# Editing a minibinder against a DinB-like protein

The target was a DinB-like domain-containing protein from unclassified Acidobacteriota.

Target sequence: MSLANNIQAIQTILEGVTGVENVYDTVRNWQTEKQFRDGAATPGGGIQFWFLTRESTAAEDLGPRLTARRHTVALHGYTALSDAAASEKTFQALVESVVTALGADRQLNQTARHSGPAQVRAVDFRIVSNVLCHHAEIALVVEDKPA

Starting 71-residue minibinder: QSDYEAAARDPKKFLANRPDARIRFEGPPSGPILESAELLRREGNVLVFRVTLRDSRGKTDTRTAYVEPLQ

Folding the sequences together gives this model.
Amino acid sequence: MSLANNIQAIQTILEGVTGVENVYDTVRNWQTEKQFRDGAATPGGGIQFWFLTRESTAAEDLGPRLTARRHTVALHGYTALSDAAASEKTFQALVESVVTALGADRQLNQTARHSGPAQVRAVDFRIVSNVLCHHAEIALVVEDKPA
Amino acid sequence: QSDYEAAARDPKKFLANRPDARIRFEGPPSGPILESAELLRREGNVLVFRVTLRDSRGKTDTRTAYVEPLQ
Repeated sequence: MSLANNIQAIQTILEGVTGVENVYDTVRNWQTEKQFRDGAATPGGGIQFWFLTRESTAAEDLGPRLTARRHTVALHGYTALSDAAASEKTFQALVESVVTALGADRQLNQTARHSGPAQVRAVDFRIVSNVLCHHAEIALVVEDKPA
Repeated sequence: QSDYEAAARDPKKFLANRPDARIRFEGPPSGPILESAELLRREGNVLVFRVTLRDSRGKTDTRTAYVEPLQ
């Protein structure tokens, strides 16, 4: 149907994963510590957030007035370090849970013909509002319904 | 050159909010709070910093960070 529906379905899937917090359907750029804490804090007092963005769309004509669209959606997840050994292990497990949840719904709640498999492109470190975070980038290819 | 000059002028401010800049460390860092930073040198596209991180108990960890800003 549309990219927005595909992204909303991905957001809903992530929100259903235990341990995932603060999922946004767009890139966020908080300018103050208060904005960051308001948008990224977890109930337990830590920091975690995700954002989703379309990186690219390929279009293919299947026939007269029939175009297939294939989106590459990037999922970016961030979790503050709390204890390097514990937070890394916990974060790796969270990334695996997200990949599993995306694999369990290959049609994105019927908004897509097909999606995935999810690919973990990178796991590294980033700094957001003076906070060192674990970061993961996950790519999901979404084959949208023909128009 | 402008990233190098900005990082040299105020290294902590430069690093404070870089969700798109990849960071590497020698060994696992602790933290997570960025307390201070000093620019040491540039190695090609990589800016090399000495950073001090602070955990929730106030314990500090100082180490070298290798930062590649996104173009």

The site centred on the target's strands and connecting loop from Asp124 to Leu132. Binder Ile23, Pro32 and Leu34 made backbone hydrogen bonds with target Phe125, Leu132 and Asn130 respectively, while binder Phe25, Pro29 and Leu53 gathered around Leu132. The end of the binder's second helix met target Ser129 and Asn130.

All structures and binding effects here were computed, not measured. Each round edited the best design so far, called the template.

## The second helix and the strands

Round 1 put phenylalanine in place of Ala16 and asparagine in place of Leu70. Predicted binding strength was higher than for the starting design. Phe16 kept the helix's backbone bonds to target Ser129 and Asn130 and added packing against both. Loop position 70 had no stable contact before or after, so the ring was the likelier contributor. Both edits entered the template.

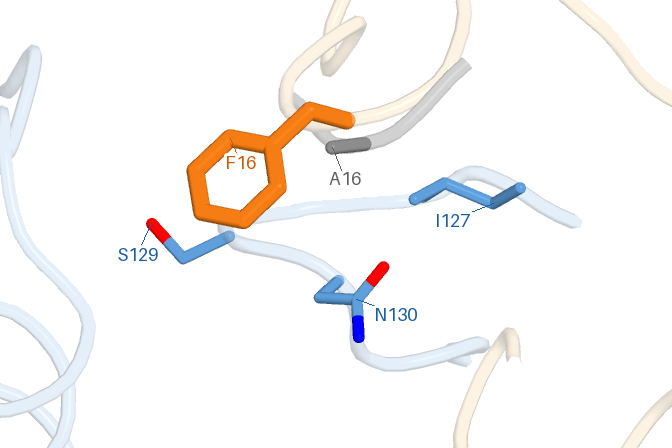
Phenylalanine in place of Ala16 beside target Ser129 and Asn130, with the old side chain gray, the new orange and target residues blue. The close-ups each come from a single predicted structure, whose polar contacts are dashed; the discussion ignores those that don't recur across predictions.

Round 2 put histidine in place of Arg22 and lysine in place of Phe25, both on the first strand. The modelled interaction suffered badly, and no reliable pose emerged. Arg22 had formed a salt bridge with target Asp124, and Phe25 had lain against target Phe125 and Leu132. Losing the charge pair or forcing lysine into a hydrophobic patch could each have been costly.

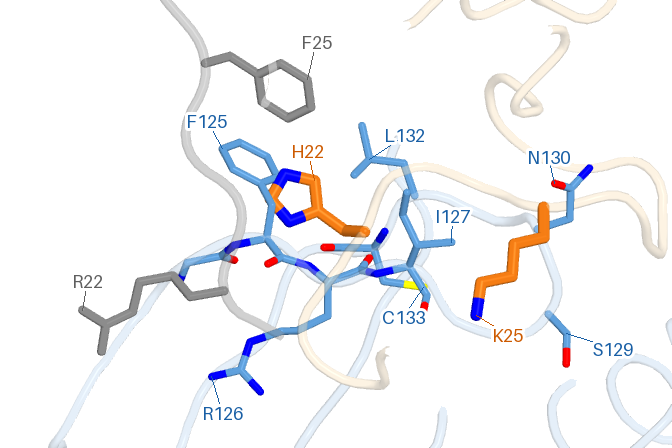
His22 and Lys25 laid onto the earlier pose, near target Asp124, Phe125 and Leu132.

In round 3, the binder with valine in place of Pro19 and aspartate in place of Gln71 was predicted to underperform the template by far. Loop residue 19 lost its backbone bond to target Tyr78 and picked up target Val128, while the terminal residue stopped grazing target Arg126. These contacts did not explain so large a drop.

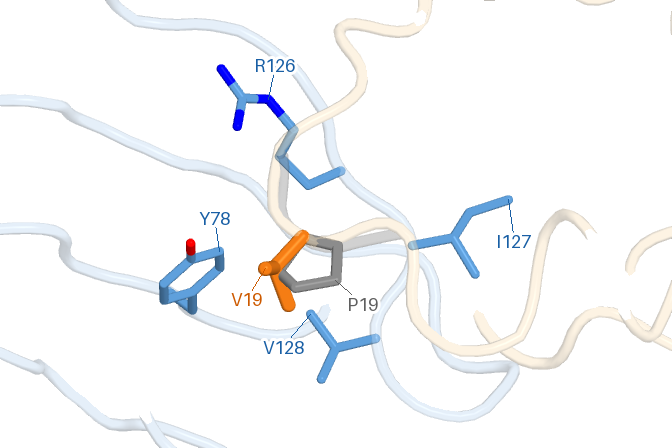
Valine in place of Pro19, near target Tyr78, Arg126 and Val128.

Round 4 put proline in place of Leu15 and methionine in place of Leu34. Computed binding strength was far lower, with no dependable pose. Leu15 had only brushed target Ile127, but proline lacks an amide hydrogen and may have distorted the helix. Methionine might also have unsettled the second strand's bonds to target Asn130.

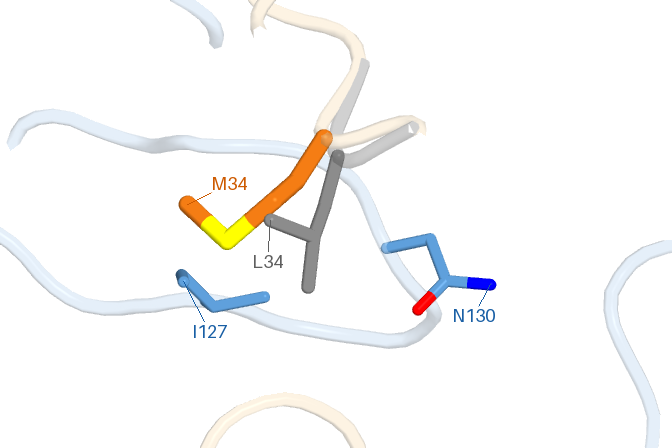
Methionine in place of Leu34, near target Ile127 and Asn130.

Round 5 put isoleucine in place of Arg18 and leucine in place of Phe25. The predicted interaction suffered greatly. Loop residue 18 lost its backbone bond to target Ile127, and binder Phe16 lost its backbone bonds too. Leu25 reached target Leu132 but no longer Phe125, suggesting that an aromatic ring spanned this patch better.

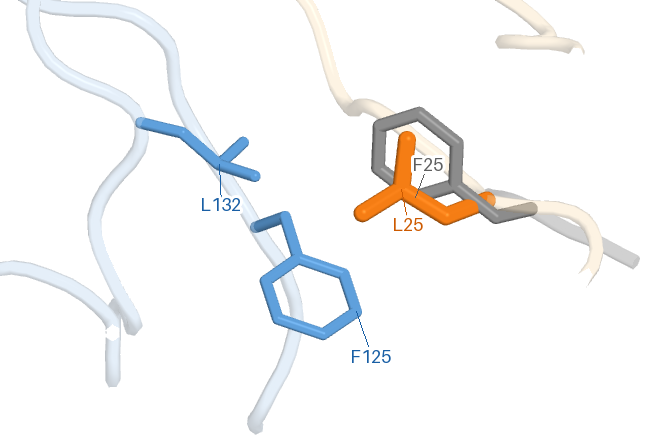
Leucine in place of Phe25, near target Phe125 and Leu132.

In round 6, the binder with valine in place of Ile23 and isoleucine in place of Leu34 underperformed the template in the prediction. Val23 kept the same partners. Ile34 packed against target Ile127 and Asn130 but retained only part of its hydrogen bonding to the latter. Branching close to the backbone may have fitted poorly at 34.

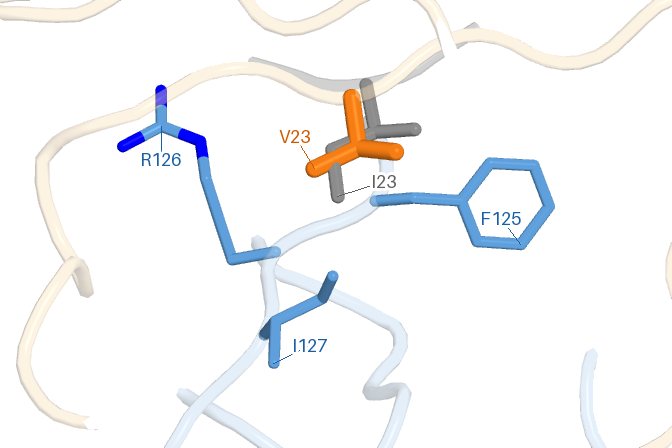
Valine in place of Ile23, near target Phe125, Arg126 and Ile127.

## The loop after the helix and its neighbours

Round 7 put methionine in place of Arg18 and tryptophan in place of Pro19. Predicted binding strength fell far below the template's. Trp19 lodged against target Trp30, Phe36, Val128 and Ser129, the pose shifted, and binder positions 16 and 18 lost their backbone bonds. Accommodating the bulky ring may have pulled the binder out of register.

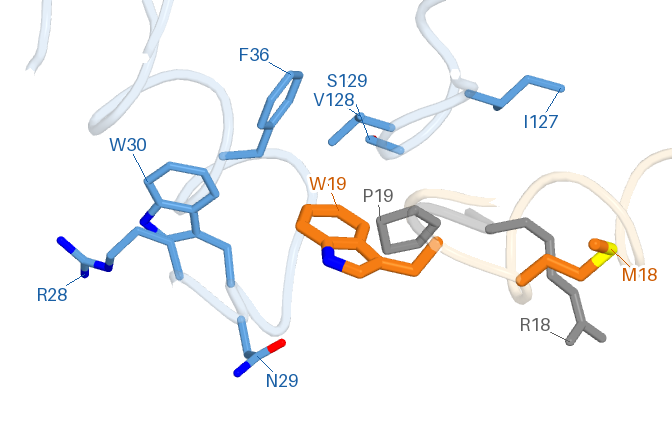
Trp19 and Met18 near target Trp30, Phe36 and Val128, with the old binder laid onto the new pose.

Round 8 put valine in place of both Ala21 and Ile23. The computed interaction was essentially unaffected, and the template stayed. Loop residue 21 remained peripheral, while Val23 stopped packing against target Arg126 but held Phe125 and Ile127. This tolerance pointed to Ile34 as the likelier liability in round 6.

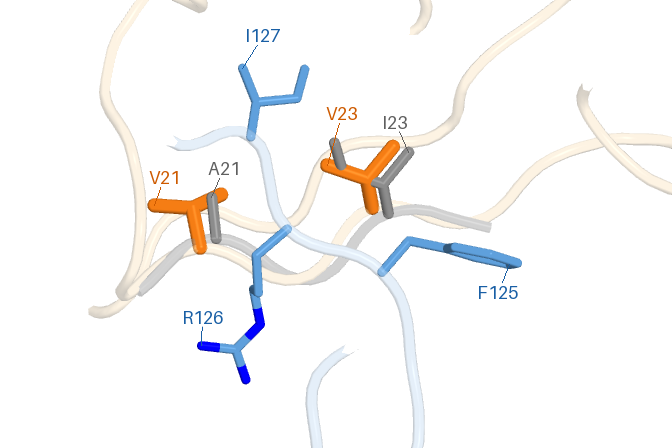
Val21 and Val23, near target Phe125, Arg126 and Ile127.

In round 9, the binder with glutamate in place of Arg22 and leucine in place of Pro29 was predicted to underperform the template. The salt bridge to target Asp124 became a presumably repulsive meeting of negative charges. Binder residues 29 and 53 also lost target Leu132, and binder Pro32 lost target Leu81 and Val131, so either edit could have mattered.

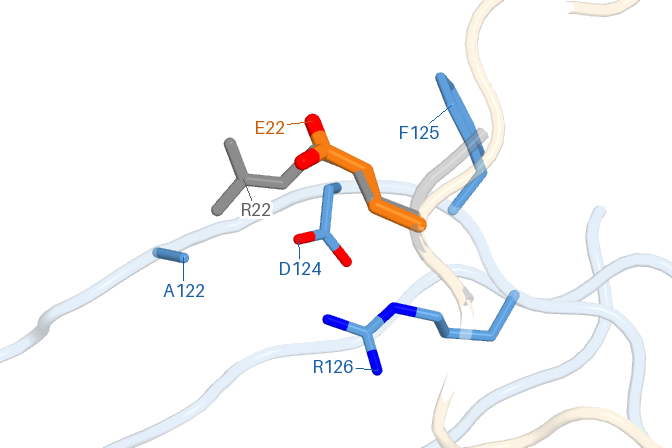
Glutamate in place of Arg22, near target Asp124 and Arg126.

Round 10 put lysine in place of Pro19 and leucine in place of Ile33. Modelled binding strength seemed level with the template, and neither edit was kept. Lys19 hydrogen-bonded to target Arg28 and Asn29 and lay along Phe51, Tyr78 and Val128. Binder Leu33 met target Asn130, while binder Asn17 let go of target Ser129. The added contacts brought no net gain.

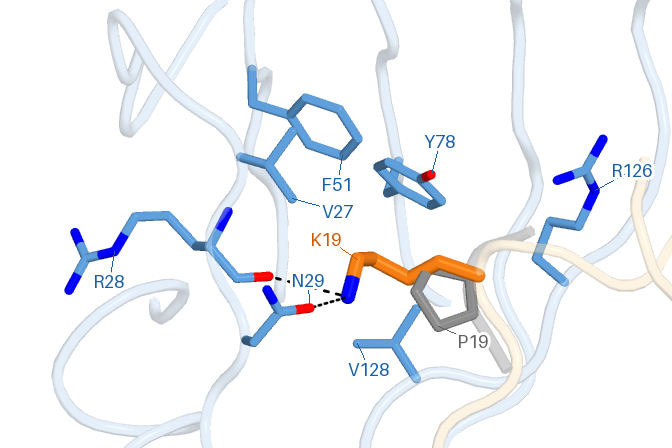
Lysine in place of Pro19, near target Arg28, Asn29, Phe51 and Tyr78.

## Around target Ile127, Ser129 and Asn130

Round 11 put tyrosine in place of Phe16 and arginine in place of Ile23. The predicted interaction suffered severely, leaving no trustworthy pose. Tyrosine added only a hydroxyl, whereas arginine brought charge where isoleucine had rested on target Phe125 and Ile127, making it the stronger suspect.

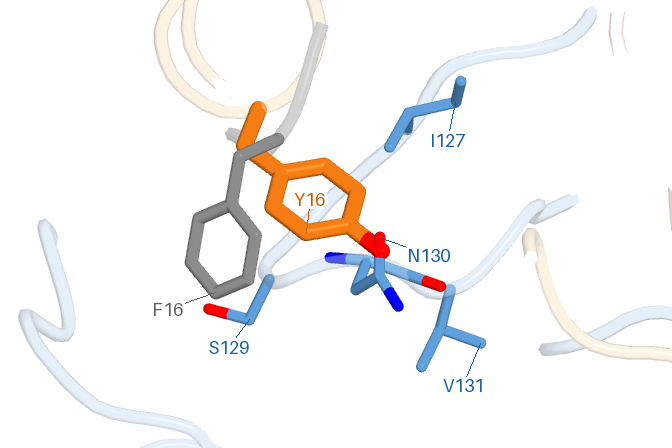
Tyrosine in place of Phe16, laid onto the earlier pose near target Ser129 and Asn130.

In round 12, the binder with arginine in place of Leu15 and valine in place of Leu34 fell far short of the template in computed binding. It could not be placed with confidence. A new charge near target Ile127, or a shorter, branched residue beside target Asn130, might have been responsible.

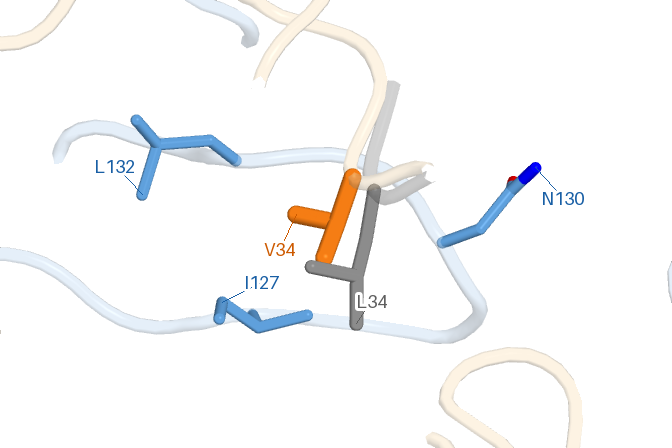
Valine in place of Leu34, near target Ile127, Asn130 and Leu132.

Round 13 put tryptophan in place of Phe16 and histidine in place of Arg18. Predicted binding strength rose above the template's. Both positions lost their backbone bonds, and His18 had no lasting contact. Trp16, however, covered target Gln31, Thr32 and Glu33 as well as Ser129 and Asn130. Bridging two target segments with one broad ring probably outweighed the losses. Both edits were carried forward.

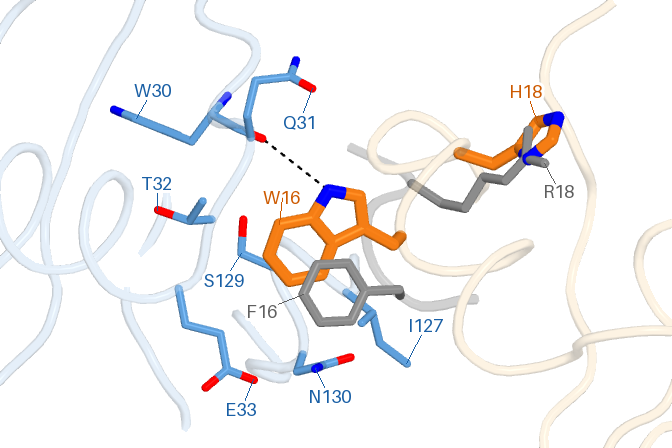
Trp16 and His18, near target Gln31, Thr32, Glu33, Ser129 and Asn130.

Round 14 put arginine in place of Trp16 and lysine in place of Pro19. The modelled interaction suffered heavily. Arg16 retained only target Ser129, while Lys19 simply touched target Val128, as proline had. A narrow, flexible side chain apparently could not replace the flat indole.

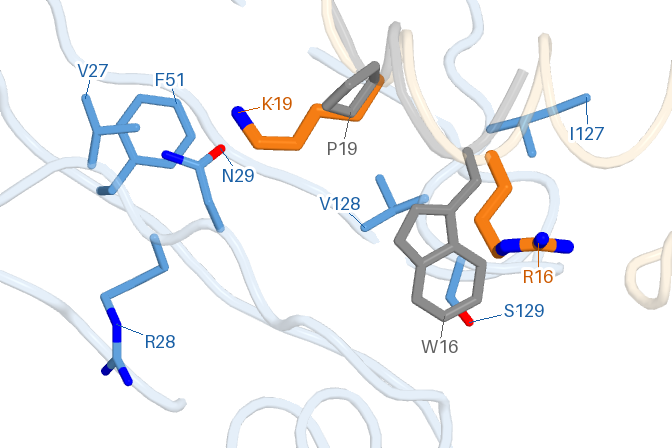
Arg16 and Lys19, near target Ile127, Val128 and Ser129.

## Along the target strands and their flanks

In round 15, the binder with lysine in place of Arg22 and histidine in place of Leu53 was predicted to trail the template by a wide margin. Lysine kept the charge but lost the salt bridge to target Asp124. His53, on the third strand, still met target Leu132, but binder Pro32 lost its packing against target Ala80, Val131 and Leu132. The polar ring may have disturbed that cluster.

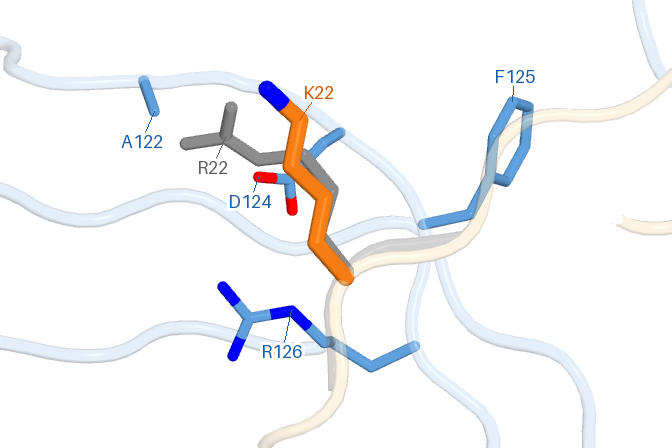
Lysine in place of Arg22, near target Asp124 and Arg126.

Round 16 put leucine in place of Lys12 and arginine in place of Trp16. Computed binding strength was lower than the template's. Helix position 12 gave up only a glancing contact with target Asn130. Arg16 again held just target Ser129, strengthening the case for a large ring there.

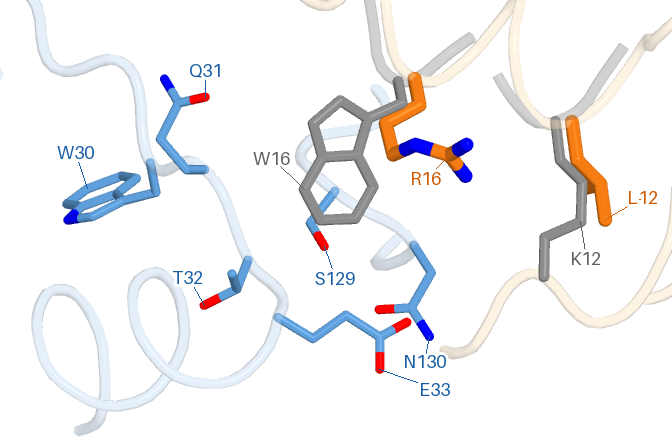
Arg16 and Leu12, near target Gln31, Glu33, Ser129 and Asn130.

Round 17 put tyrosine in place of Phe25 and leucine in place of Pro32. The predicted interaction suffered sharply. Tyr25 kept the same partners, while loop residue Leu32 kept its backbone bond but no longer packed against target Val131 and Leu132. Losing proline's compact fit or burying a hydroxyl could have contributed.

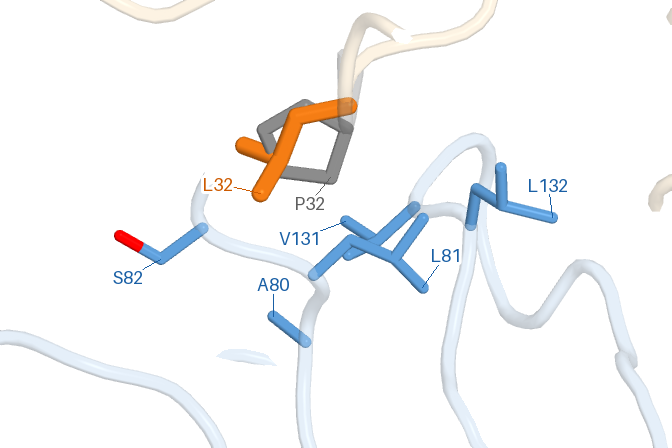
Leucine in place of Pro32, near target Ala80, Leu81, Val131 and Leu132.

In round 18, the binder with methionine in place of Ala21 and valine in place of Leu34 was predicted to underperform the template. Met21 stayed peripheral and Val34 kept leucine's partners. Binder Trp16 lost target Asn130, while binder Leu15 and Asn70 gained contacts with target Ile127 and Arg126 respectively. These shifts offered no clear explanation.

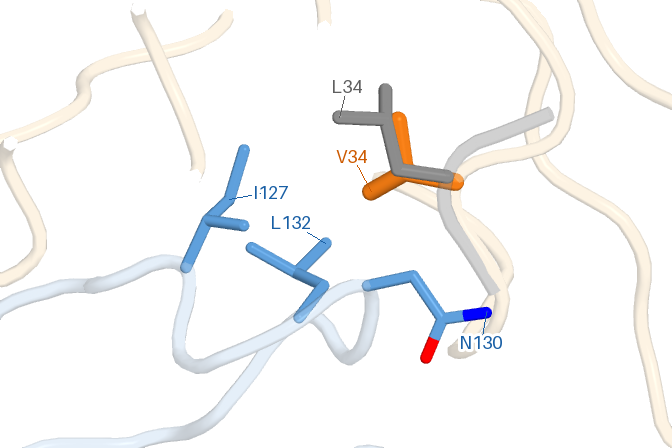
Valine in place of Leu34, beside target Ile127, Asn130 and Leu132.

## The whole interface

The best design came from round 13, carried Trp16, His18 and Asn70, and was predicted to bind far better than the start, with a confidently modelled interface.

Final sequence: QSDYEAAARDPKKFLWNHPDARIRFEGPPSGPILESAELLRREGNVLVFRVTLRDSRGKTDTRTAYVEPNQ

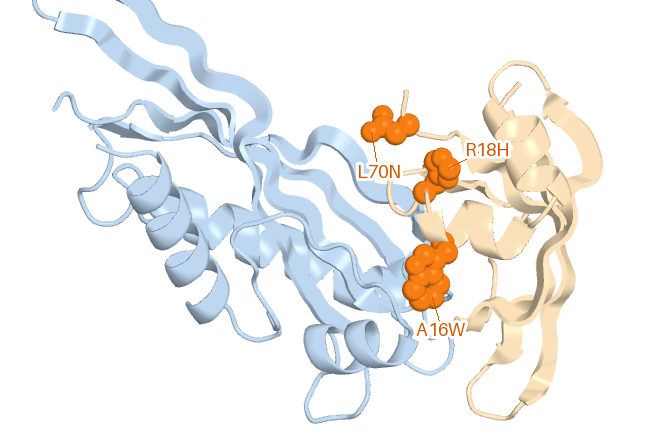
The final complex, with the target pale blue, the binder pale orange and side chains that differ from the start as orange spheres.

The predictions favored a broad aromatic ring at binder position 16, with tryptophan reaching from target Gln31 to Asn130, and arginine at 22 opposite target Asp124. They favored backbone pairing at binder positions 23, 32 and 34, supported by hydrophobic side chains: isoleucine or valine at 23, phenylalanine at 25, prolines at 29 and 32, and leucines at 34 and 53. Together these covered target Phe125, Ile127 and Leu132.

Because edits came in pairs, individual preferences remained inferences. On the binder, the predictions argued against charge at 23 or 25, histidine at 53, arginine at 16, tryptophan at 19, and replacing Leu15, Arg22, Pro32 or Leu34, even where the substitute looked chemically similar.